Designing a minibinder against a DUF4276 family protein from Thermococcaceae

Target sequence: MEVNVLLVEGQTDRIVFETLIEKIYGFRKEKVEIEGLGKTGLNLTYVTFRKDNTVIVVLINAQDKYRMKDVLRNVLSWANFHKVKLHRIGLLRDMDTNLDIIGWAKSSLRQFHPILKGTSLWINDTEIIPFGLGNVEIENPVIEKKRELELLLTLLAEKESTLSRFQRSLNQLKEDTGRRLKPKDIMHVLAIAKEYDGDSMSGLYRKLIEDILRINPKVIEEFLKETGLREFLDKITG

Starting binder sequence: MLLDEILHKFIPDEKKRKRVYRRLKFVFKDLGDDPTPPRMATVLVLEILVGFAFDDPEKRKKIREVVKKLRR

Here is the predicted structure of the unmutated complex.
Amino acid sequence: MEVNVLLVEGQTDRIVFETLIEKIYGFRKEKVEIEGLGKTGLNLTYVTFRKDNTVIVVLINAQDKYRMKDVLRNVLSWANFHKVKLHRIGLLRDMDTNLDIIGWAKSSLRQFHPILKGTSLWINDTEIIPFGLGNVEIENPVIEKKRELELLLTLLAEKESTLSRFQRSLNQLKEDTGRRLKPKDIMHVLAIAKEYDGDSMSGLYRKLIEDILRINPKVIEEFLKETGLREFLDKITG
Amino acid sequence: MLLDEILHKFIPDEKKRKRVYRRLKFVFKDLGDDPTPPRMATVLVLEILVGFAFDDPEKRKKIREVVKKLRR
């Protein structure tokens, strides 16, 4: 049984990646108590996913980017103390202004003496895979390039053609104001366009993924390849 | 025409209207303190409402007519 950890920054990340793990990779959410995990002063919460008896994915929401270092160190110390063999740890965070996510991960893990091999850090037999969200090119002139999860989601929304209904009005707004909309603002426009009646943005993002999967699953596959998420998620689920 | 007046005219359901208003207000806040001409904000709202169309061709037609007048 291989145990993989996916560490995410917040609630929206958790819902999006849980949706991908469940709907693309066929995992099921399970309520499993993992000995000692979450019994620290960090109020660590997690959800486990299983497809079969070969791989478990433990999804941990750090709740805040500033806690990610502490949570990461806690997970590694916990695994060492309890003799749990972690196969892979995925580190998902928005890039924002930091173009060196590998350097951030290496600095965060300095006390464990990680060895860099390619784009992964290794601590003994555990592969640690940093992934920066939002490192993509966009062609839509009305969208501000802010390197975050929502930027990736605008690429997905454009493949669904939902934004095209409003593109002319968005173009005019940009011309009148001289400003671009942040990716999160584009997601609010998407919520209106899809007649989303929930209160949480994470629910909208799940609906976007599910709607595309129902109508044209090749769009999701193209999205995963273009963003680099296919390779990352293949490792975390394998 | 004020955003509230437009939303009342075309979205009678109070719960839906409040959600749409909240989302649009968030979008306009992020455009900064520049008071985008109310006409252009109104056009954006109306084009969004056309996409919201509920399969009601009369409502779509009325919204498109208002959009044409405001774009002038």

All structures and binding effects described here are computed estimates, which would have to be confirmed by experiment.

1. R23Q, in helix 2 of the binder, ranked worse than the starting design. The arginine had lain against the target's H188, A191 and I192 and made a hydrogen bond to the backbone of G198. Glutamine is shorter and uncharged, so it may have been unable to span both the target's helix and the loop beyond. The variant could not be placed on the target with confidence, which left that explanation uncertain. The starting design was kept.

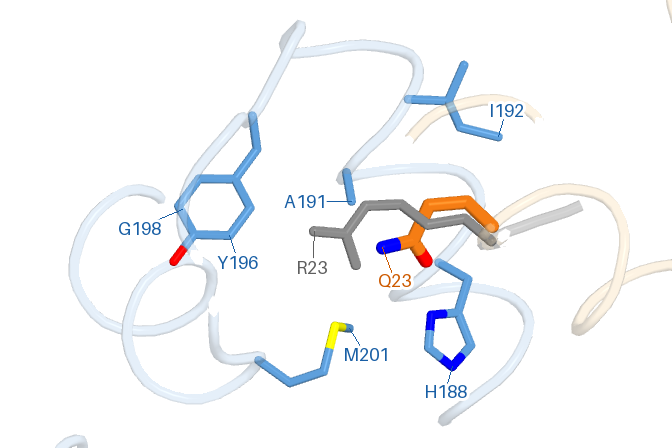
R23Q beside the target's H188, A191, I192 and G198, with the old side chain in gray, the new one in orange and target residues in blue. Each close-up shows one of several predicted models, with close polar atoms joined by dashes; the description keeps to bonds found in a majority of the models.

2. With K18R, also in helix 2, the ranking was essentially unchanged. The lysine had made no consistent contact with the target, and the variant gave no reliable binding mode. A swap that preserved the charge outside the interface plausibly had little to act on, and it was not carried forward.

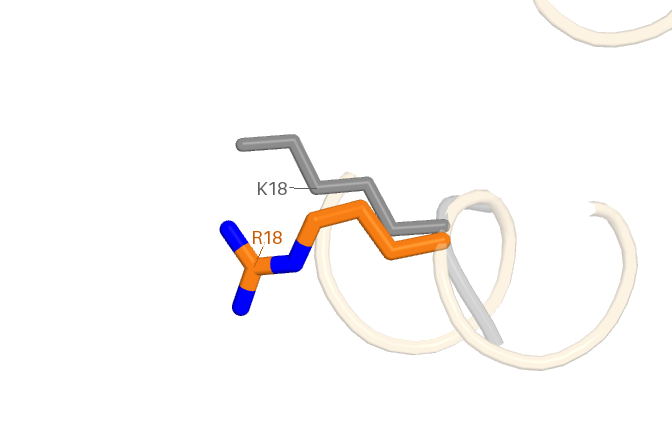
K18R, with no target residue near enough to be drawn.

3. K18R/M40F/E47W ranked worse than the starting design. In helix 3 of the binder, M40 had rested against the target's D176, while E47 had touched S169 and formed a hydrogen bond with it. Both became aromatic, adding considerable bulk to one face of the helix and removing a carboxylate. The position of this variant on the target was uncertain, and the loss could not be assigned to any one mutation. None was retained.

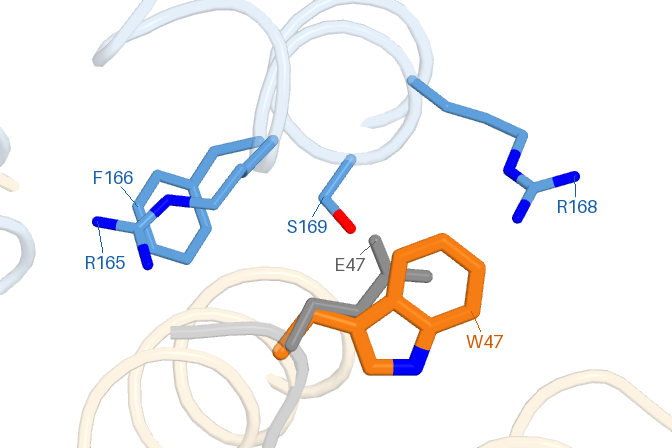
E47W near the target's R165, F166, R168 and S169, with the variant laid onto the earlier design's pose.

4. R23Q/M40F/R71K ranked better and became the best design so far. The binder shifted on the target, and F40 settled against L173, T177 and the side chain of R179, a largely nonpolar setting suited to an aromatic ring. Q23 hydrogen-bonded to the target's H188 and stayed against A191 and I192. Near the binder's C terminus, R71 had been close to the like-charged R168 of the target, whereas K71 formed a salt bridge with D176.

The shift also brought the binder's V27 onto H188 and its E47 onto Q172, with the E47 hydrogen bond to S169 now involving backbone. The binder's L31 and F52 lost their contacts with L173 and E195, respectively. Since R23Q had ranked worse alone, the gain probably depended on one or both of its companions, or on the new pose that the combination allowed.

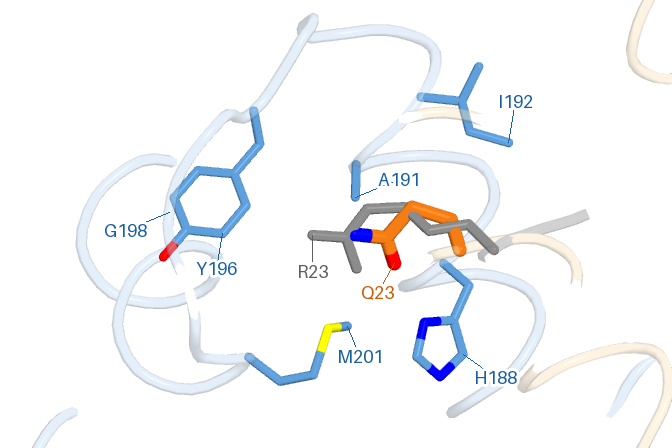
R23Q with the target's H188, A191, I192, Y196, G198 and M201.

5. E47W on its own ranked far worse than the best design so far. The glutamate had lain along the target's S169, Q172 and L173, with a backbone hydrogen bond to S169. Removing its charge from the neighborhood of the target's D176 might have seemed helpful, but the tryptophan variant had no dependable pose. A rigid indole may simply have fitted poorly where a slender, flexible side chain had run along the target's helix. E47 stayed.

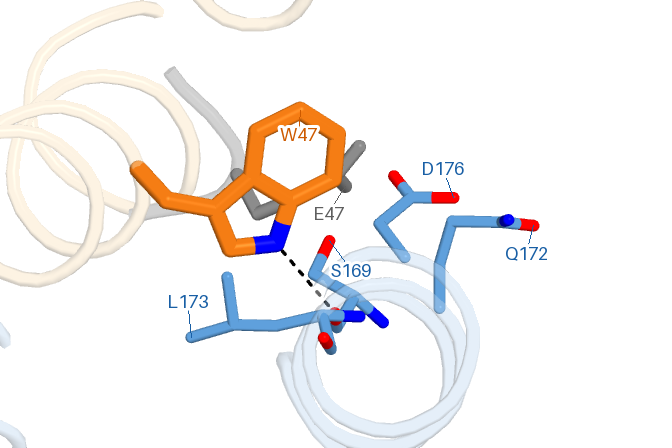
E47W beside the target's S169, Q172, L173 and D176.

6. The combination F26N/E47N/R64E also ranked far worse and was dropped. The binder's F26 had leaned on the target's H188, E47 had lain along the helix bearing S169, and R64, in helix 4, had only grazed S169 and Q172. No trustworthy complex emerged for the variant. Asparagine is short and is a poor helix former, so placing it in both helix 2 and helix 3 could have cost surface contact and helical stability, although the three mutations were not separated.

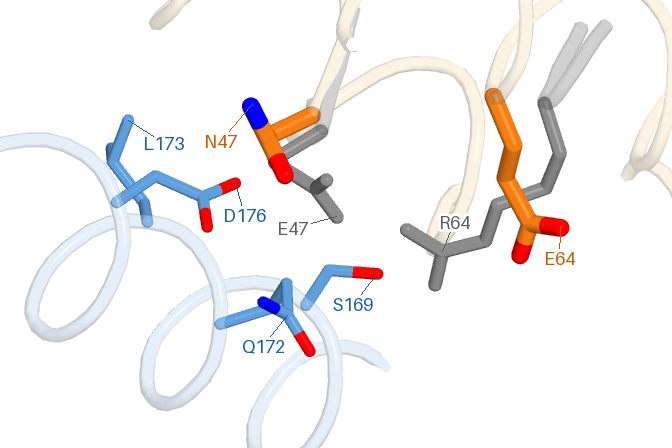
E47N and R64E near the target's S169, Q172, L173 and D176.

7. V27I ranked better and was carried forward. Valine and isoleucine at this helix 2 position both sat against the target's D185 and H188, so no new partner accounted for the improvement. Isoleucine keeps the branched shape of valine and adds one carbon, which probably filled the existing space a little more snugly.

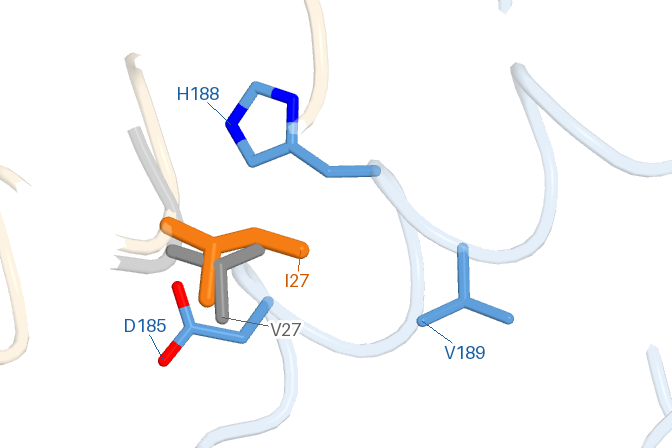
V27I with the target's D185, H188 and V189.

8. R19I gave a design that ranked better, and it too was kept. The arginine, in helix 2, had formed a salt bridge with the target's E195 and touched D197. Isoleucine gave up that bridge but nestled against E195, Y196 and D197, and the binder's K16 came into contact with E195 as well. Although this target loop is acidic, it also offers an aromatic ring and nonpolar side-chain carbons. Covering those was apparently worth more here than an ion pair, which competes with water at a protein surface.

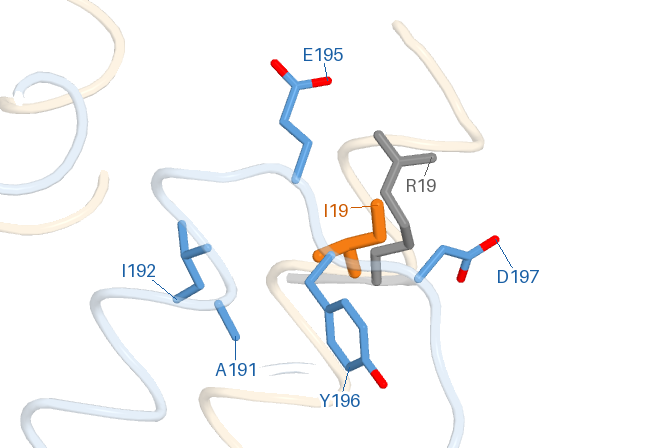
R19I with the target's A191, I192, E195, Y196 and D197.

9. K16L/F26G ranked better and took over as the best design so far. In helix 2, L16 kept the lysine's contact with the target's E195 without the salt bridge. G26 only brushed the target's H188, where the phenylalanine had rested, and the binder's Q23 now lay against that histidine in addition to hydrogen-bonding with it. The binder's D30 lost a salt bridge to the target's K182.

Removing the ring may have let Q23 approach more closely, or leucine may have extended the nonpolar surface next to I19. The contacts did not clearly explain the gain, but they did suggest that an aromatic residue at 26 was dispensable.

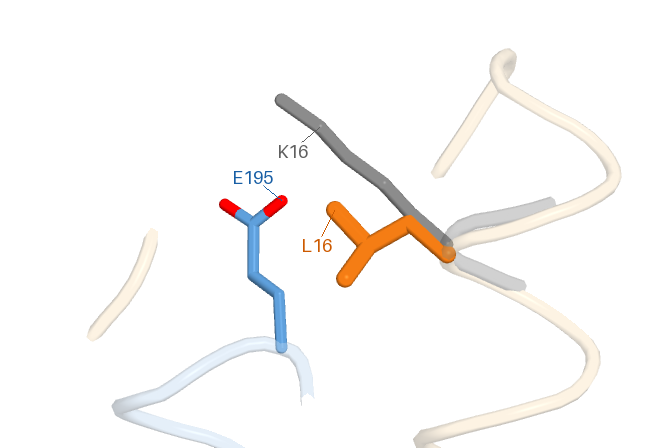
K16L beside the target's E195.

10. K15R/L31R/G51V ranked better, and all three mutations were adopted. In helix 2, K15 had merely touched the target's D197, whereas R15 formed salt bridges with both E195 and D197 and a hydrogen bond to the E195 backbone. A guanidinium group can serve several acceptors at once, which suits such a loop. In the binder's loop after helix 2, L31 had made only glancing contact with R179 and D185 of the target. R31 paired with D185, though it also came near the positive R179 and K182.

In helix 3, V51 replaced the glycine's backbone hydrogen bond to the target's S169 with a nonpolar contact on F166. The binder's D30 moved away from the like-charged D185 and hydrogen-bonded to H188, while its I48 lost touch with V189. Each mutation had a plausible benefit, and none could be credited alone.

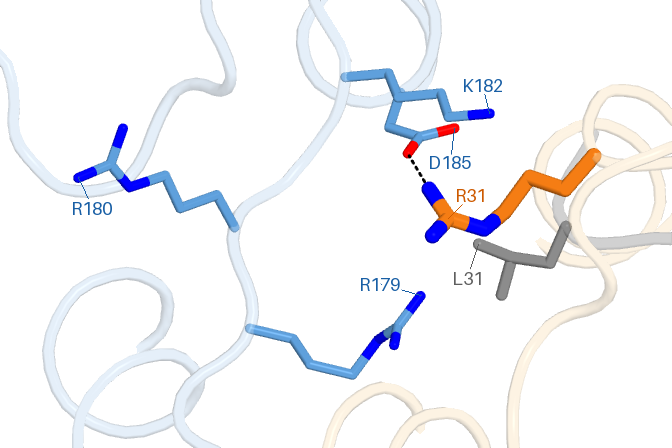
L31R with the target's R179, R180, K182 and D185.

11. D34Q/F40V/V51E ranked far worse than the best design so far and was discarded. The binder's loop residue D34 had formed salt bridges with the target's R179 and K182, and the neutral glutamine found no stable partner. F40 had covered the target's L173, T177, R179 and L181, but valine reached only T177. E51 still touched the target's F166 and hydrogen-bonded to S169, at the price of putting a charge beside an aromatic ring.

The binder's I48 regained V189, while L16 lost E195 and R39 lost its hydrogen bond to the backbone of D176. The missing ion pairs and the poorly filled hydrophobic patch were likely contributors, in unknown proportions.

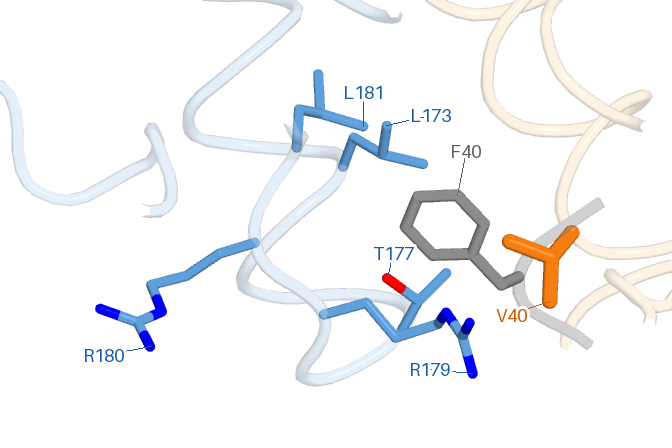
F40V with the target's L173, T177, R179, R180 and L181.

12. E47W, now made alone in the current background, ranked far worse. The binder shifted, and the tryptophan left the glutamate's site on the target's S169 and Q172 to lodge against L170, L173 and L181. New contacts joined the binder's I19 and I48 to I192, and its F54 to F166. However, the binder's R15 and R39 lost their hydrogen bonds to the backbones of E195 and D176, and P37 came away from R179. The ring had found hydrophobic partners, but seemingly at the expense of the wider fit, and the mutation was not kept.

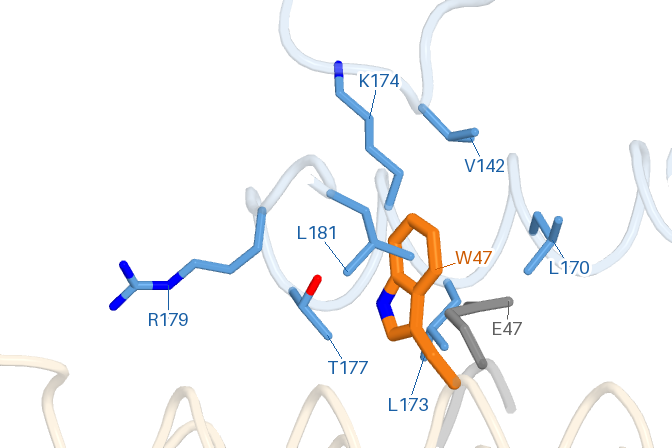
E47W with the target's V142, L170, L173, K174 and L181, with the old binder laid onto the new pose.

13. For R22K/D30A/E47W, the ranking was far worse, and the best design so far stood. In helix 2, K22 preserved the arginine's hydrogen bonds to the backbones of the target's D197 and G198 and added salt bridges to D197 and D199. A30 could not replace the aspartate's hydrogen bond to H188. W47 reached in among the target's V142, L170, L173, K174 and L181, while the binder's Q23 and I27 lost their packing with H188 and D185, and R15 lost its backbone hydrogen bond to E195. The tryptophan alone had already caused a large drop, so the value of the other two mutations remained unclear.

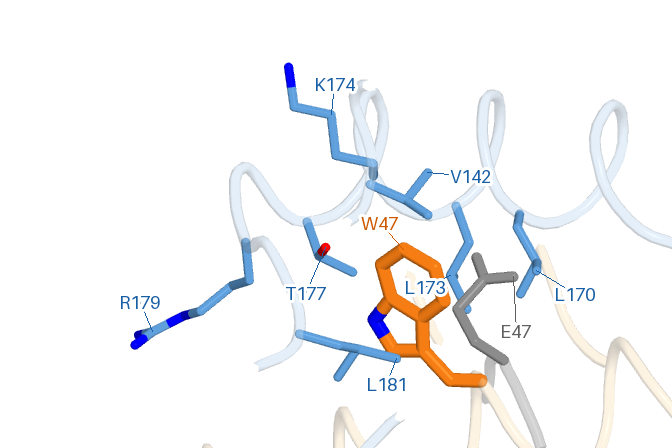
E47W among the target's V142, L170, L173, K174 and L181, with the old binder laid onto the new pose.

14. K18R/E47W ranked far worse and was set aside. Here R18 did reach the target, forming a salt bridge with D197, and the binder's R64 gained one with D176. W47 lay on the target's Q172 and L173, without the glutamate's contacts to S169. The binder's Q23 again lost its packing with H188, as did I27 with D185 and P37 with R179. The added ion pairs evidently did not offset a disturbance that most likely came from the tryptophan.

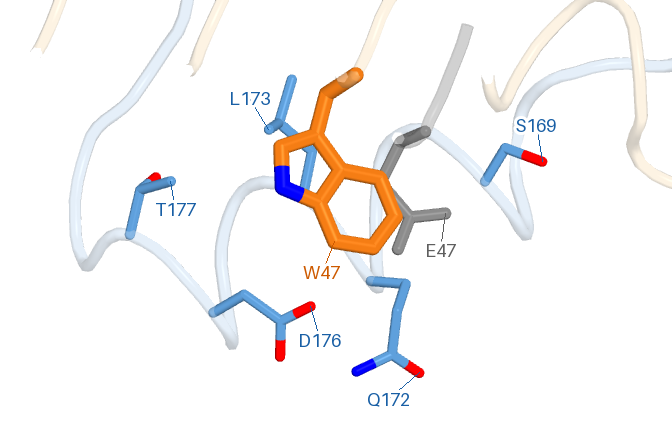
E47W with the target's S169, Q172, L173, D176 and T177.

15. D4K/K25L/E47W ranked worse than the best design so far and was not adopted. Binder positions 4, in helix 1, and 25, in helix 2, had no lasting contact with the target before or after mutation. W47 rested on the target's Q172, L173 and D176 and hydrogen-bonded to D176, but again gave up S169. That hydrogen bond may have softened the loss, although indirect effects of the other two mutations could not be excluded.

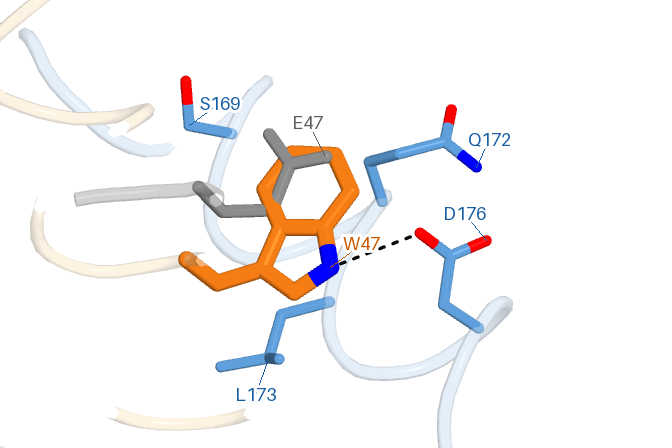
E47W with the target's S169, Q172, L173 and D176.

The best design overall came from trial 10 and carried K15R/K16L/R19I/R23Q/F26G/V27I/L31R/M40F/G51V/R71K. It ranked far better than the starting design, and its interface was predicted with confidence.

Final binder sequence: MLLDEILHKFIPDERLRKIVYRQLKGIFKDRGDDPTPPRFATVLVLEILVVFAFDDPEKRKKIREVVKKLKR

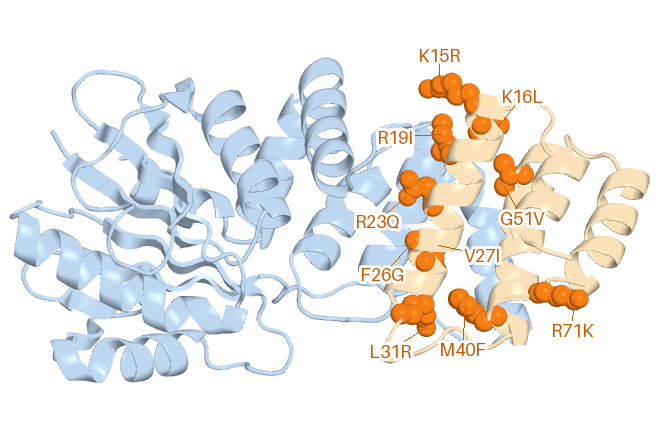
The whole final complex, with the target in pale blue, the binder in pale orange and side chains that differ from the start as orange spheres.

Taken together, the predictions favored a binder that covered the target's nonpolar patches with helices 2 and 3 and matched charges at the edges. On helix 3, the preferred design had a large aromatic, F40, over the target's L173, T177, R179 and L181, supported by V43 and L44, with the aliphatic I48 and V51 on F166. On helix 2, isoleucine was favored at 19, against the target's E195 to D197, and at 27, against D185 and H188, the only two gains isolated as single mutations. Between them, the binder's V20 and Q23 covered I192, and Q23 and D30 hydrogen-bonded to H188, though glutamine at 23 was favored only alongside other changes. Around the rim, the binder's R15 and R22 engaged the target's loop from E195 to G198, R31 paired with D185, and D34 with R179 and K182.

The predictions argued most clearly against tryptophan at binder position 47, which ranked worse in every background. Glutamate lying along the target's S169 and Q172 was preferred despite the nearby D176. With less certainty, because they were tested in groups, the predictions also disfavored asparagine at 26 and 47 with glutamate at 64, and a small residue at 40 with a neutral one at 34 and a charge at 51. Extra salt bridges or hydrophobic contacts did not improve predicted binding when they came with a loss of the existing fit.